Substitutions in a nanobody against ribosomal protein uS15

The target is small ribosomal subunit protein uS15 from Neorickettsia.

Target sequence: MVDEKAEVIKKFRTADNDTGSAFVQVALFTRRINNLTRHLQGFKKDYSSRLGLLKIISKRRRLLNYLAKNDCQGCKNLMEMLDIRK

Starting nanobody, numbered sequentially along the chain: QVQLVESGGGLVQAGGSLRLSCAVSGRTDDLLAVGWFRQAPGKEREFVAGITLVSDKTYVADSAKGRFTISRDNAKNSVYLQMDSLKPEDTALYYCAAALVLNPYGFFEAGSYDYWGQGTQVTVSS

Predicted starting complex, target first:
């Protein structure tokens, strides 16, 4: 009985998983975008990789729009941390 | 499966400088951030400085702003904390930590970091 209260308190420390997952996905997409952008500076005619880059940028934009609607301040903070411009 | 090894701590007089190093090894590809935290006796760990590994954006706690600088050397998988104008209140055990998850609210929180070093003692005498 005594340990129930302590365990319940610890379990309620759960973050919002939908928003938290979107923050992580934006960061991972940004890493891929930066890597592909660097690659394309050395391989200017790799059109397949350029198409992939555009698709990842579009996916990140959709997640950023979702975050802006659901957690505007968190979205602004993340964009600053990752140096993402509008 | 990530190891963090701090070095560079020691005893220094007030006004002096130290440079802490954090060697990061293992599966480092998924890490999104590295941070420095410190813990004085009887206190909780507090954020000192951090760097995002995606874009090298740096953050320094207000208590250390203008005195401490965080940087990294990607070729050596190392993160550095340059500490200048040290004060006795900077005396603490300094930890390097790494995070798999980047959350803008959790970046400054010790509980959001997944891997920790053993700590290196910094002692500043007056």
């Amino acid at each position: 009985m005594v340990d129930e209260k302590a365990e319940v308190i610890k379990k309620f420390r759960t973050a919002d998983n939908d928003t938290g997952s979107a923050f992580v996905q934006v960061a991972l997409f940004t890493r891929r975008i930066n890597n592909l952008t660097r690659h394309l500076q050395g391989f200017k005619k790799d059109y397949s990789s350029r198409l992939g880059l555009l698709k990842i940028i579009s996916k990140r934009r959709r997640l950023l729009n979702y975050l802006a609607k659901n957690d505007c301040q968190g979205c602004k903070n993340l964009m600053e941390m990752l140096d993402i411009r509008k | 499966q990530v190891q963090l090894v701090e070095s560079g701590g020691g005893l220094v007089q007030a006004g002096g400088s130290l440079r802490l190093s954090c060697a990061v090894s293992g599966r480092t590809d998924d890490l999104l951030a590295v941070g420095w935290f410190r813990q004085a006796p009887g206190k909780e760990r507090e954020f000192v400085a951090g760097i995002t590994l995606v874009s090298d954006k740096t953050y320094v706690a207000d208590s250390a702003k203008g005195r401490f600088t965080i940087s990294r050397d990607n070729a050596k998988n190392s993160v550095y904390l340059q500490m200048d104008s040290l004060k006795p209140e900077d005396t603490a055990l300094y930890y390097c930590a790494a995070a798999l998850v980047l959350n803008p609210y959790g970046f400054f929180e010790a509980g959001s970091y997944d891997y920790w070093g053993q700590g290196t003692q910094v002692t500043v005498s007056s």

All structures and binding effects described here are inferred by computation rather than observed.

The first mutant combines Val54Ile and Ser55Pro in the binder's CDR2. Val54 rests against target Thr30, Arg31 and Leu82, while Ser55 hydrogen-bonds to the backbone of Met81 and Leu82. The model indicates impaired binding, and no reliable pose emerges. Proline cannot donate a hydrogen bond, which may matter, although the isoleucine could also be responsible.

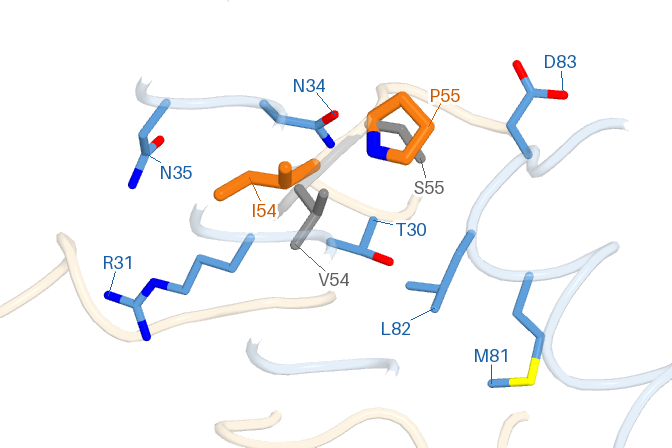
Val54Ile and Ser55Pro near target Thr30, Arg31, Met81 and Leu82, with old side chains gray, new ones orange and target residues blue. Throughout, dashed lines are the polar contacts of just the one model drawn; the text follows the consensus of the predictions, so the two can differ.

Thr52Tyr and Pro104Val alter two loops. Binder Thr52 touches target Met81 and hydrogen-bonds to its backbone; Pro104, in CDR3, nestles among target Phe23, Gly74, Asn77, Leu78 and Met81. It would seem that the pair lowers predicted affinity. The placement is uncertain, and either tyrosine's bulk or the loss of proline's rigidity could be the cause.

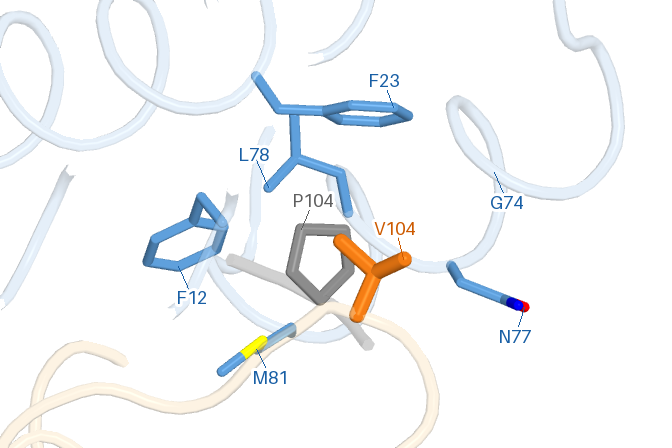
Pro104Val beside target Phe23, Gly74, Asn77, Leu78 and Met81.

Leu102Asp puts a charge in CDR3 where the binder's leucine meets target Leu82. Modelled recognition is poorer than in the best design so far, still the starting one. No convincing complex forms, plausibly because a carboxylate is costly to bury against hydrocarbon.

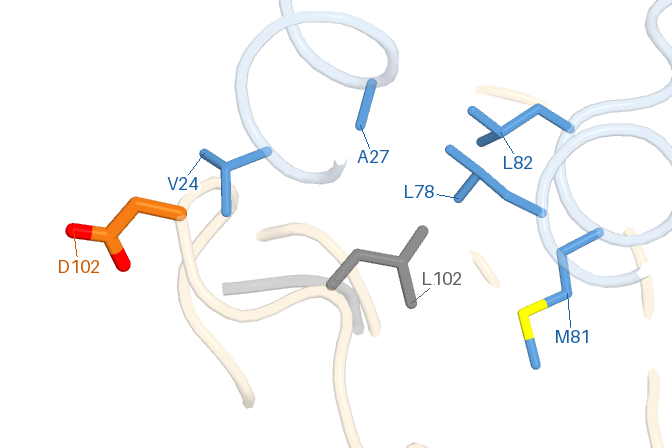
Leu102Asp, laid onto the earlier pose, near target Leu78, Met81 and Leu82.

Ser55Met removes the binder hydroxyl beside the backbone of target Met81 and Leu82. The target is expected to be bound worse, and the pose is unresolved. This single substitution suggests that the site prefers a small polar side chain.

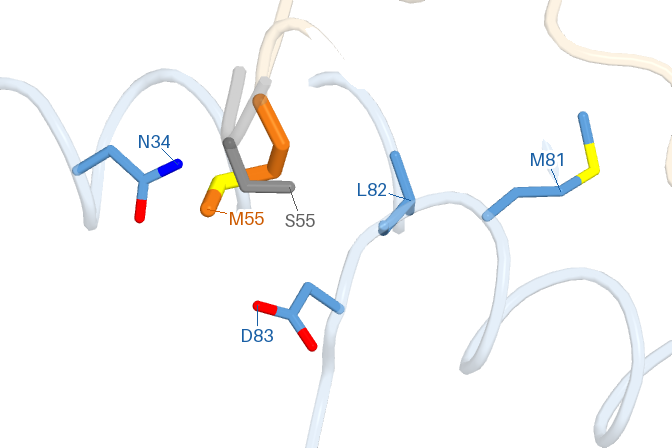
Ser55Met near target Asn34, Met81, Leu82 and Asp83.

Val34Ala shortens a binder CDR1 residue with no steady target contact. The model reports greatly improved binding, and this mutant becomes the best design so far. Ala34 also stays clear of the target, but binder Leu32 now reaches target Leu28. The smaller side chain may let the loop settle differently, though the contacts hardly explain so large a gain.

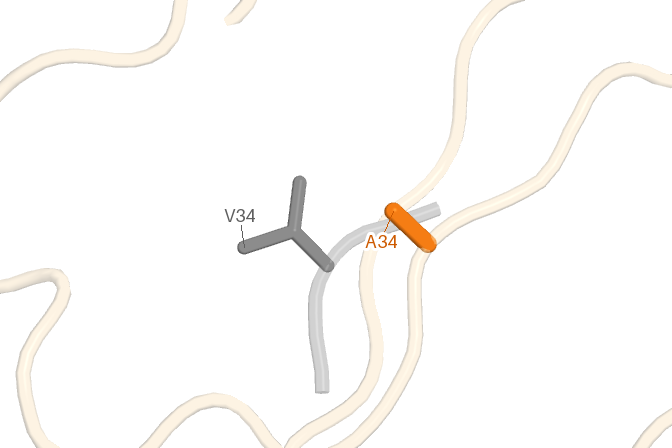
Val34Ala, with no target residue close enough to draw.

Thr52Val and Val101Thr exchange similarly shaped side chains at binder positions touching target Met81 and Val24, respectively. Computed affinity comes out higher, and both are carried forward with Ala34. Each keeps its partner, although position 52 gives up its hydrogen bond. Binder Leu102 gains target Leu78 and binder Tyr105 bonds to the Gly74 backbone, while binder Leu32 leaves Arg31 and Phe108 leaves Met81. CDR3 may sit better, but neither substitution can be credited alone.

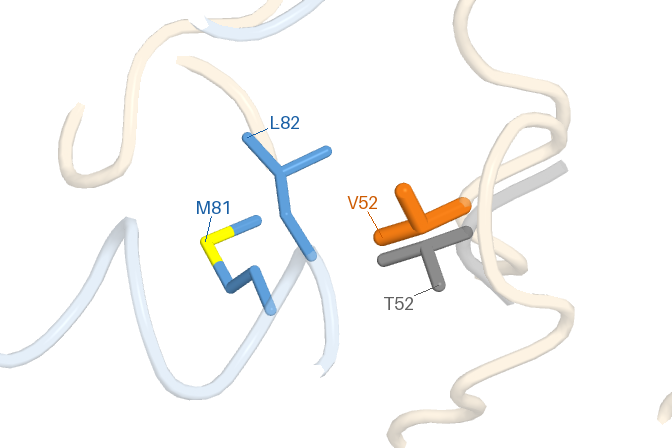
Thr52Val beside target Met81 and Leu82.

Leu102Tyr enlarges a binder residue now lying against target Ala27, Leu78 and Leu82. Predicted recognition is far poorer than in the best design so far. The tyrosine touches Leu78 and Met81 but loses Ala27 and Leu82, and binder Leu32, Lys57 and Thr101 lose contacts too. The ring probably fits this hollow badly and shifts the surrounding loops.

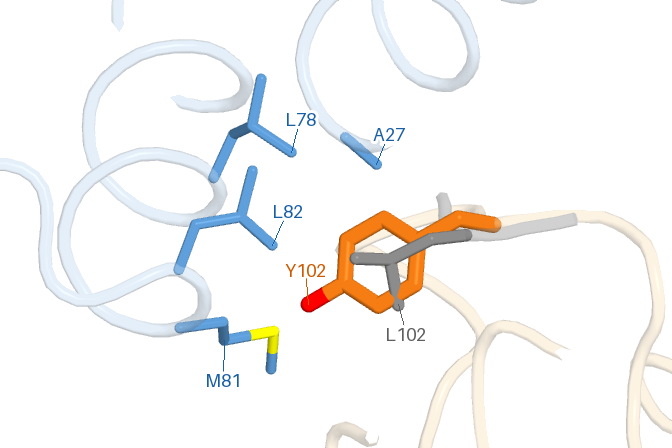
Leu102Tyr among target Ala27, Leu78, Met81 and Leu82.

Leu32Ile, Ser55Gly and Tyr59Trp come together. Binder Leu32 touches target Leu28, Ser55 bonds to the Met81 backbone and touches Leu82, and Tyr59 leans on Met81. The model expects the target to be bound much worse. Ile32 moves to Ala27, Trp59 keeps Met81, and Gly55 only grazes Asn34. A new salt bridge from binder Lys57 to target Glu80 does not compensate. Losing the serine's hydrogen bond is one possible cause.

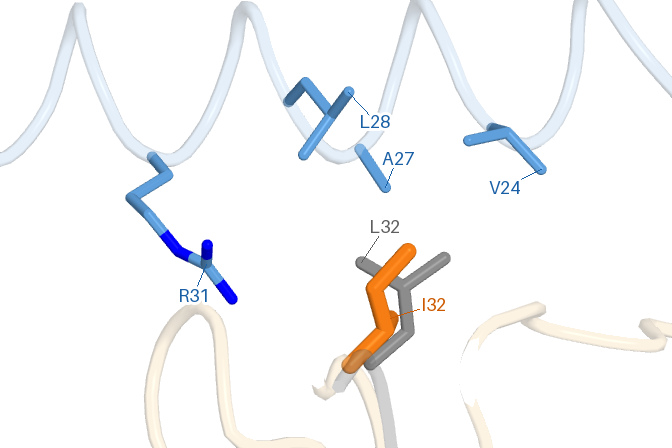
Leu32Ile near target Ala27, Leu28 and Arg31, with the old binder laid onto the new pose.

Asn103Arg and Tyr105Trp replace binder residues that both touch target Phe23; Tyr105 also sits against Asp71 and Gly74 and hydrogen-bonds to them. The computation shows severely impaired binding. Arg103 finds no steady partner, and Trp105 meets only Gln73. The larger side chains apparently forfeit both the Phe23 packing and the polar anchoring.

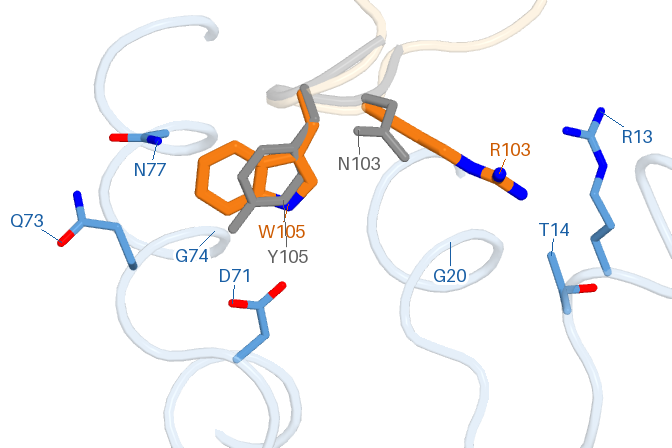
Asn103Arg and Tyr105Trp near target Asp71, Gln73 and Gly74, with the old binder laid onto the new pose.

Leu102Phe offers a purely hydrophobic ring in place of the binder leucine touching target Ala27, Leu78 and Leu82. This appears to leave modelled affinity far lower, with no dependable pose. Taken with aspartate and tyrosine, it suggests that the site needs leucine's shape as well as its hydrophobicity.

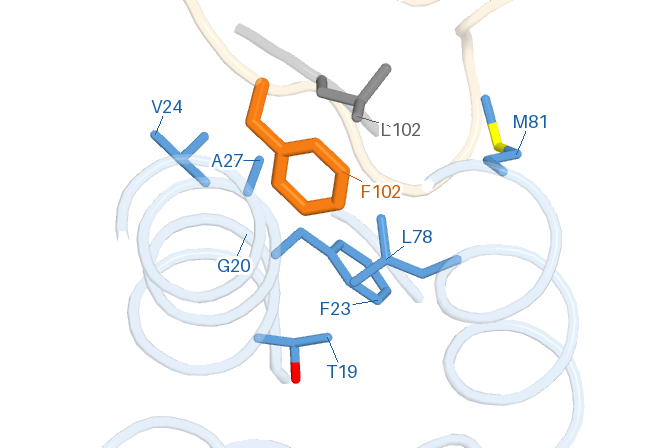
Leu102Phe, laid onto the earlier pose, near target Phe23, Ala27, Leu78 and Met81.

Ser55Glu lengthens and charges the binder residue that bonds to the backbone of target Met81. Computed recognition falls far below that of the best design so far. Glu55 hydrogen-bonds to target Asn34 and touches Leu82, but loses the Met81 bond and lies against the like-charged Asp83. Repulsion probably compounds the loss of the serine hydroxyl.

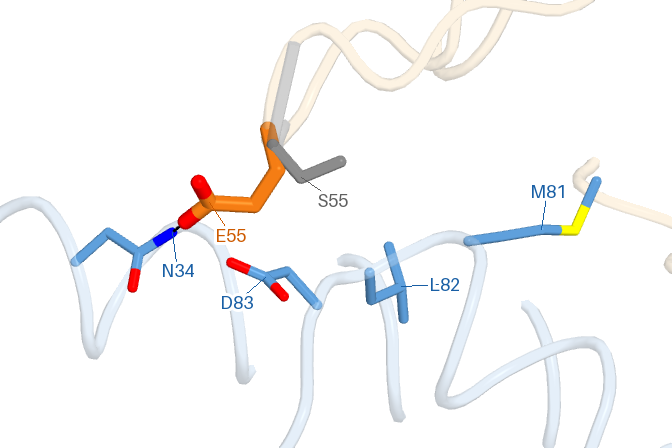
Ser55Glu near target Asn34, Met81, Leu82 and Asp83.

Val54Trp and Tyr59Ile change the binder valine lying against target Thr30, Arg31 and Leu82 and the tyrosine on Met81. The target is predicted to be bound much worse, and the binder cannot be placed with confidence. Tryptophan may overfill the valine's space, or isoleucine may cover Met81 poorly.

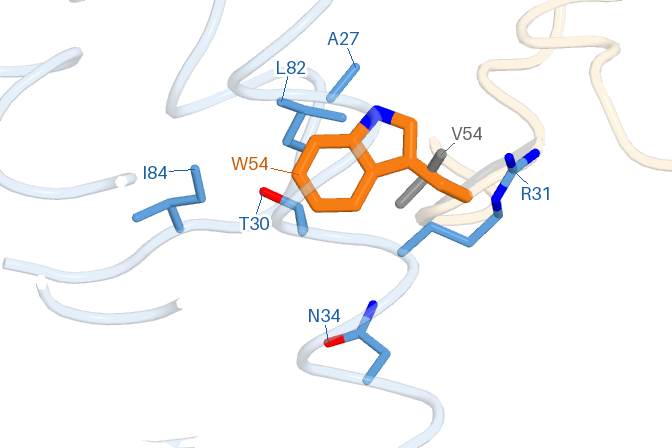
Val54Trp, laid onto the earlier pose, near target Thr30, Arg31 and Leu82.

Tyr59Leu, Pro104Glu and Gly106Ala affect the binder's tyrosine on target Met81, its proline among Phe23, Gly74, Asn77 and Leu78, and a glycine without steady contact. The model gives strongly impaired binding and no settled complex. A charge in the proline's largely nonpolar seat is a likely liability, though it is not tested alone.

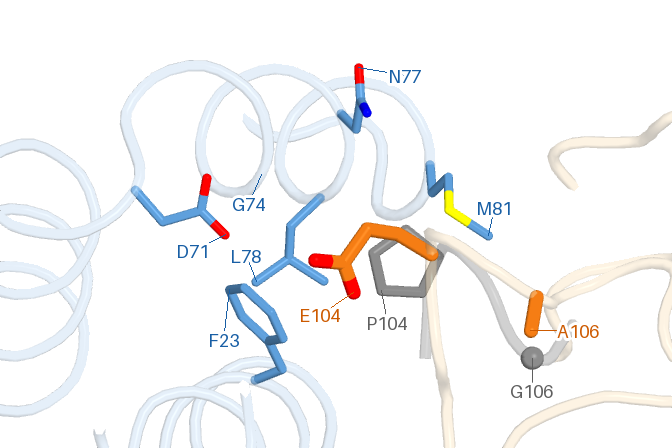
Pro104Glu and Gly106Ala near target Phe23, Gly74, Asn77 and Leu78.

Asp29Thr, Leu32Val and Gly106Pro form the next mutant. Binder Asp29 hydrogen-bonds through its backbone to target Arg31, Leu32 touches Leu28, and Gly106 has no regular partner. Predicted affinity ends up far lower. Thr29 keeps the backbone bond, Val32 merely brushes Arg31, and Pro106 stays out of contact. Binder Leu102 loses target Ala27 and Tyr105 loses Phe23, so the shorter valine or the stiffer proline may disturb the fit.

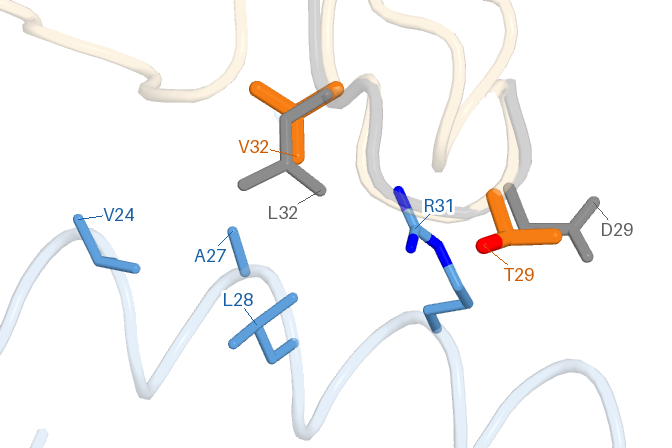
Asp29Thr and Leu32Val near target Ala27, Leu28 and Arg31.

Asp29Phe, Tyr105His and Gly106Arg revisit the binder's backbone link to target Arg31, its tyrosine against Phe23, Asp71 and Gly74, and the adjacent glycine. Modelled recognition is improved over the best design so far, and all three are kept. Phe29 retains the backbone bond and adds packing against Arg31. His105 loses Gly74 but preserves Phe23 and the hydrogen bond to Asp71, which a compact polar ring suits. Arg106 makes no steady contact, and binder Leu32 and Leu102 lose Leu28 and Ala27, respectively. The contacts leave the source of the gain unclear.

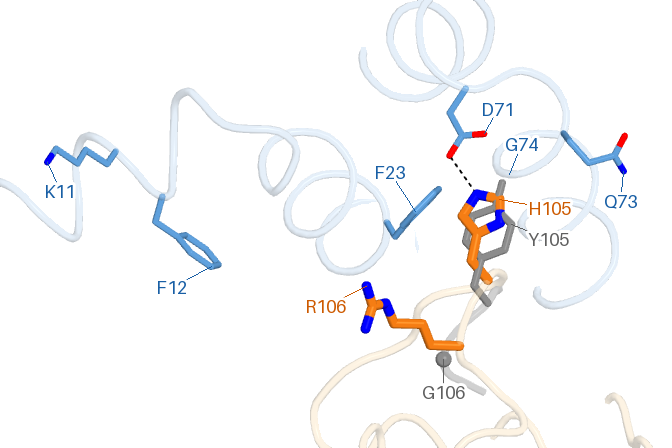
Tyr105His and Gly106Arg near target Phe23, Asp71, Gln73 and Gly74.

Phe29Ser removes the binder ring lying against target Arg31. The target is expected to be bound about as well as by the best design so far, which keeps Phe29. Ser29 maintains the backbone hydrogen bond without the packing, so the ring itself probably contributes little.

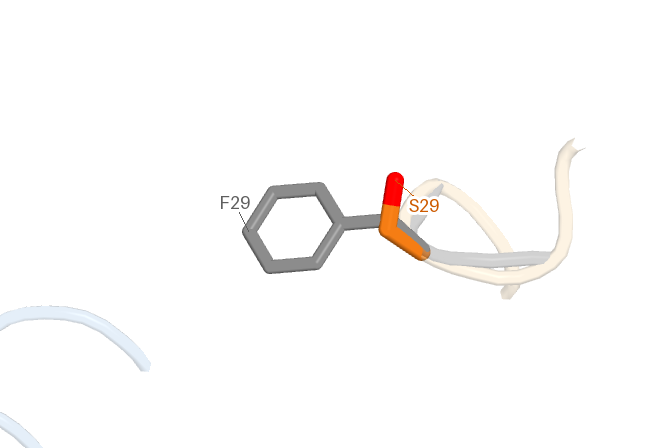
Phe29Ser, with the old binder laid onto the new pose and no target residue close enough to draw.

The best design overall carries Asp29Phe, Val34Ala, Thr52Val, Val101Thr, Tyr105His and Gly106Arg. It has a confidently modelled interface and is predicted to bind far better than the starting nanobody.

Its sequence is: QVQLVESGGGLVQAGGSLRLSCAVSGRTFDLLAAGWFRQAPGKEREFVAGIVLVSDKTYVADSAKGRFTISRDNAKNSVYLQMDSLKPEDTALYYCAAALTLNPHRFFEAGSYDYWGQGTQVTVSS

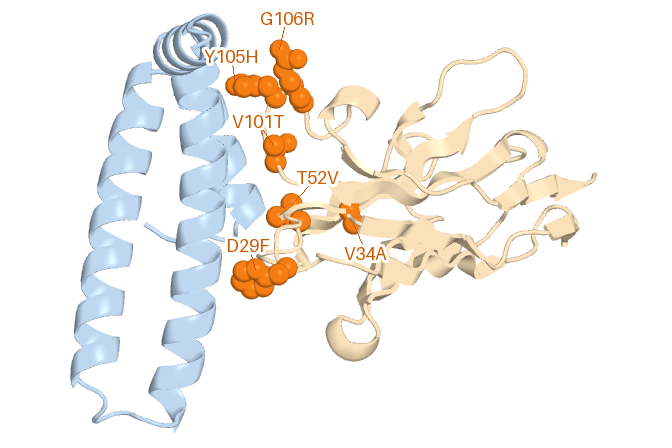
The final complex, with the target pale blue, the binder pale orange and side chains that differ from the start as orange spheres.

The predictions favor closely fitted cover of the target's hydrophobic patch at Phe23, Leu78, Met81 and Leu82. The clearest preferences are for binder Leu102 on that patch, Ser55 bonded to the Met81 backbone, and a small Ala34 away from the interface. Evidence from combined substitutions also supports keeping binder Pro104 against Phe23 and Leu78, Val52 and Tyr59 on Met81, Val54 by Thr30 and Arg31, Thr101 on Val24, and Leu32 near Ala27. Binder position 105 suits a ring that can touch Phe23 while hydrogen-bonding to Asp71, whereas position 29 reaches Arg31 through its backbone and tolerates quite different side chains. The predictions disfavor aromatic or acidic residues at 102, long side chains at 55, especially an acid beside target Asp83, and added bulk at 103 and 105 together.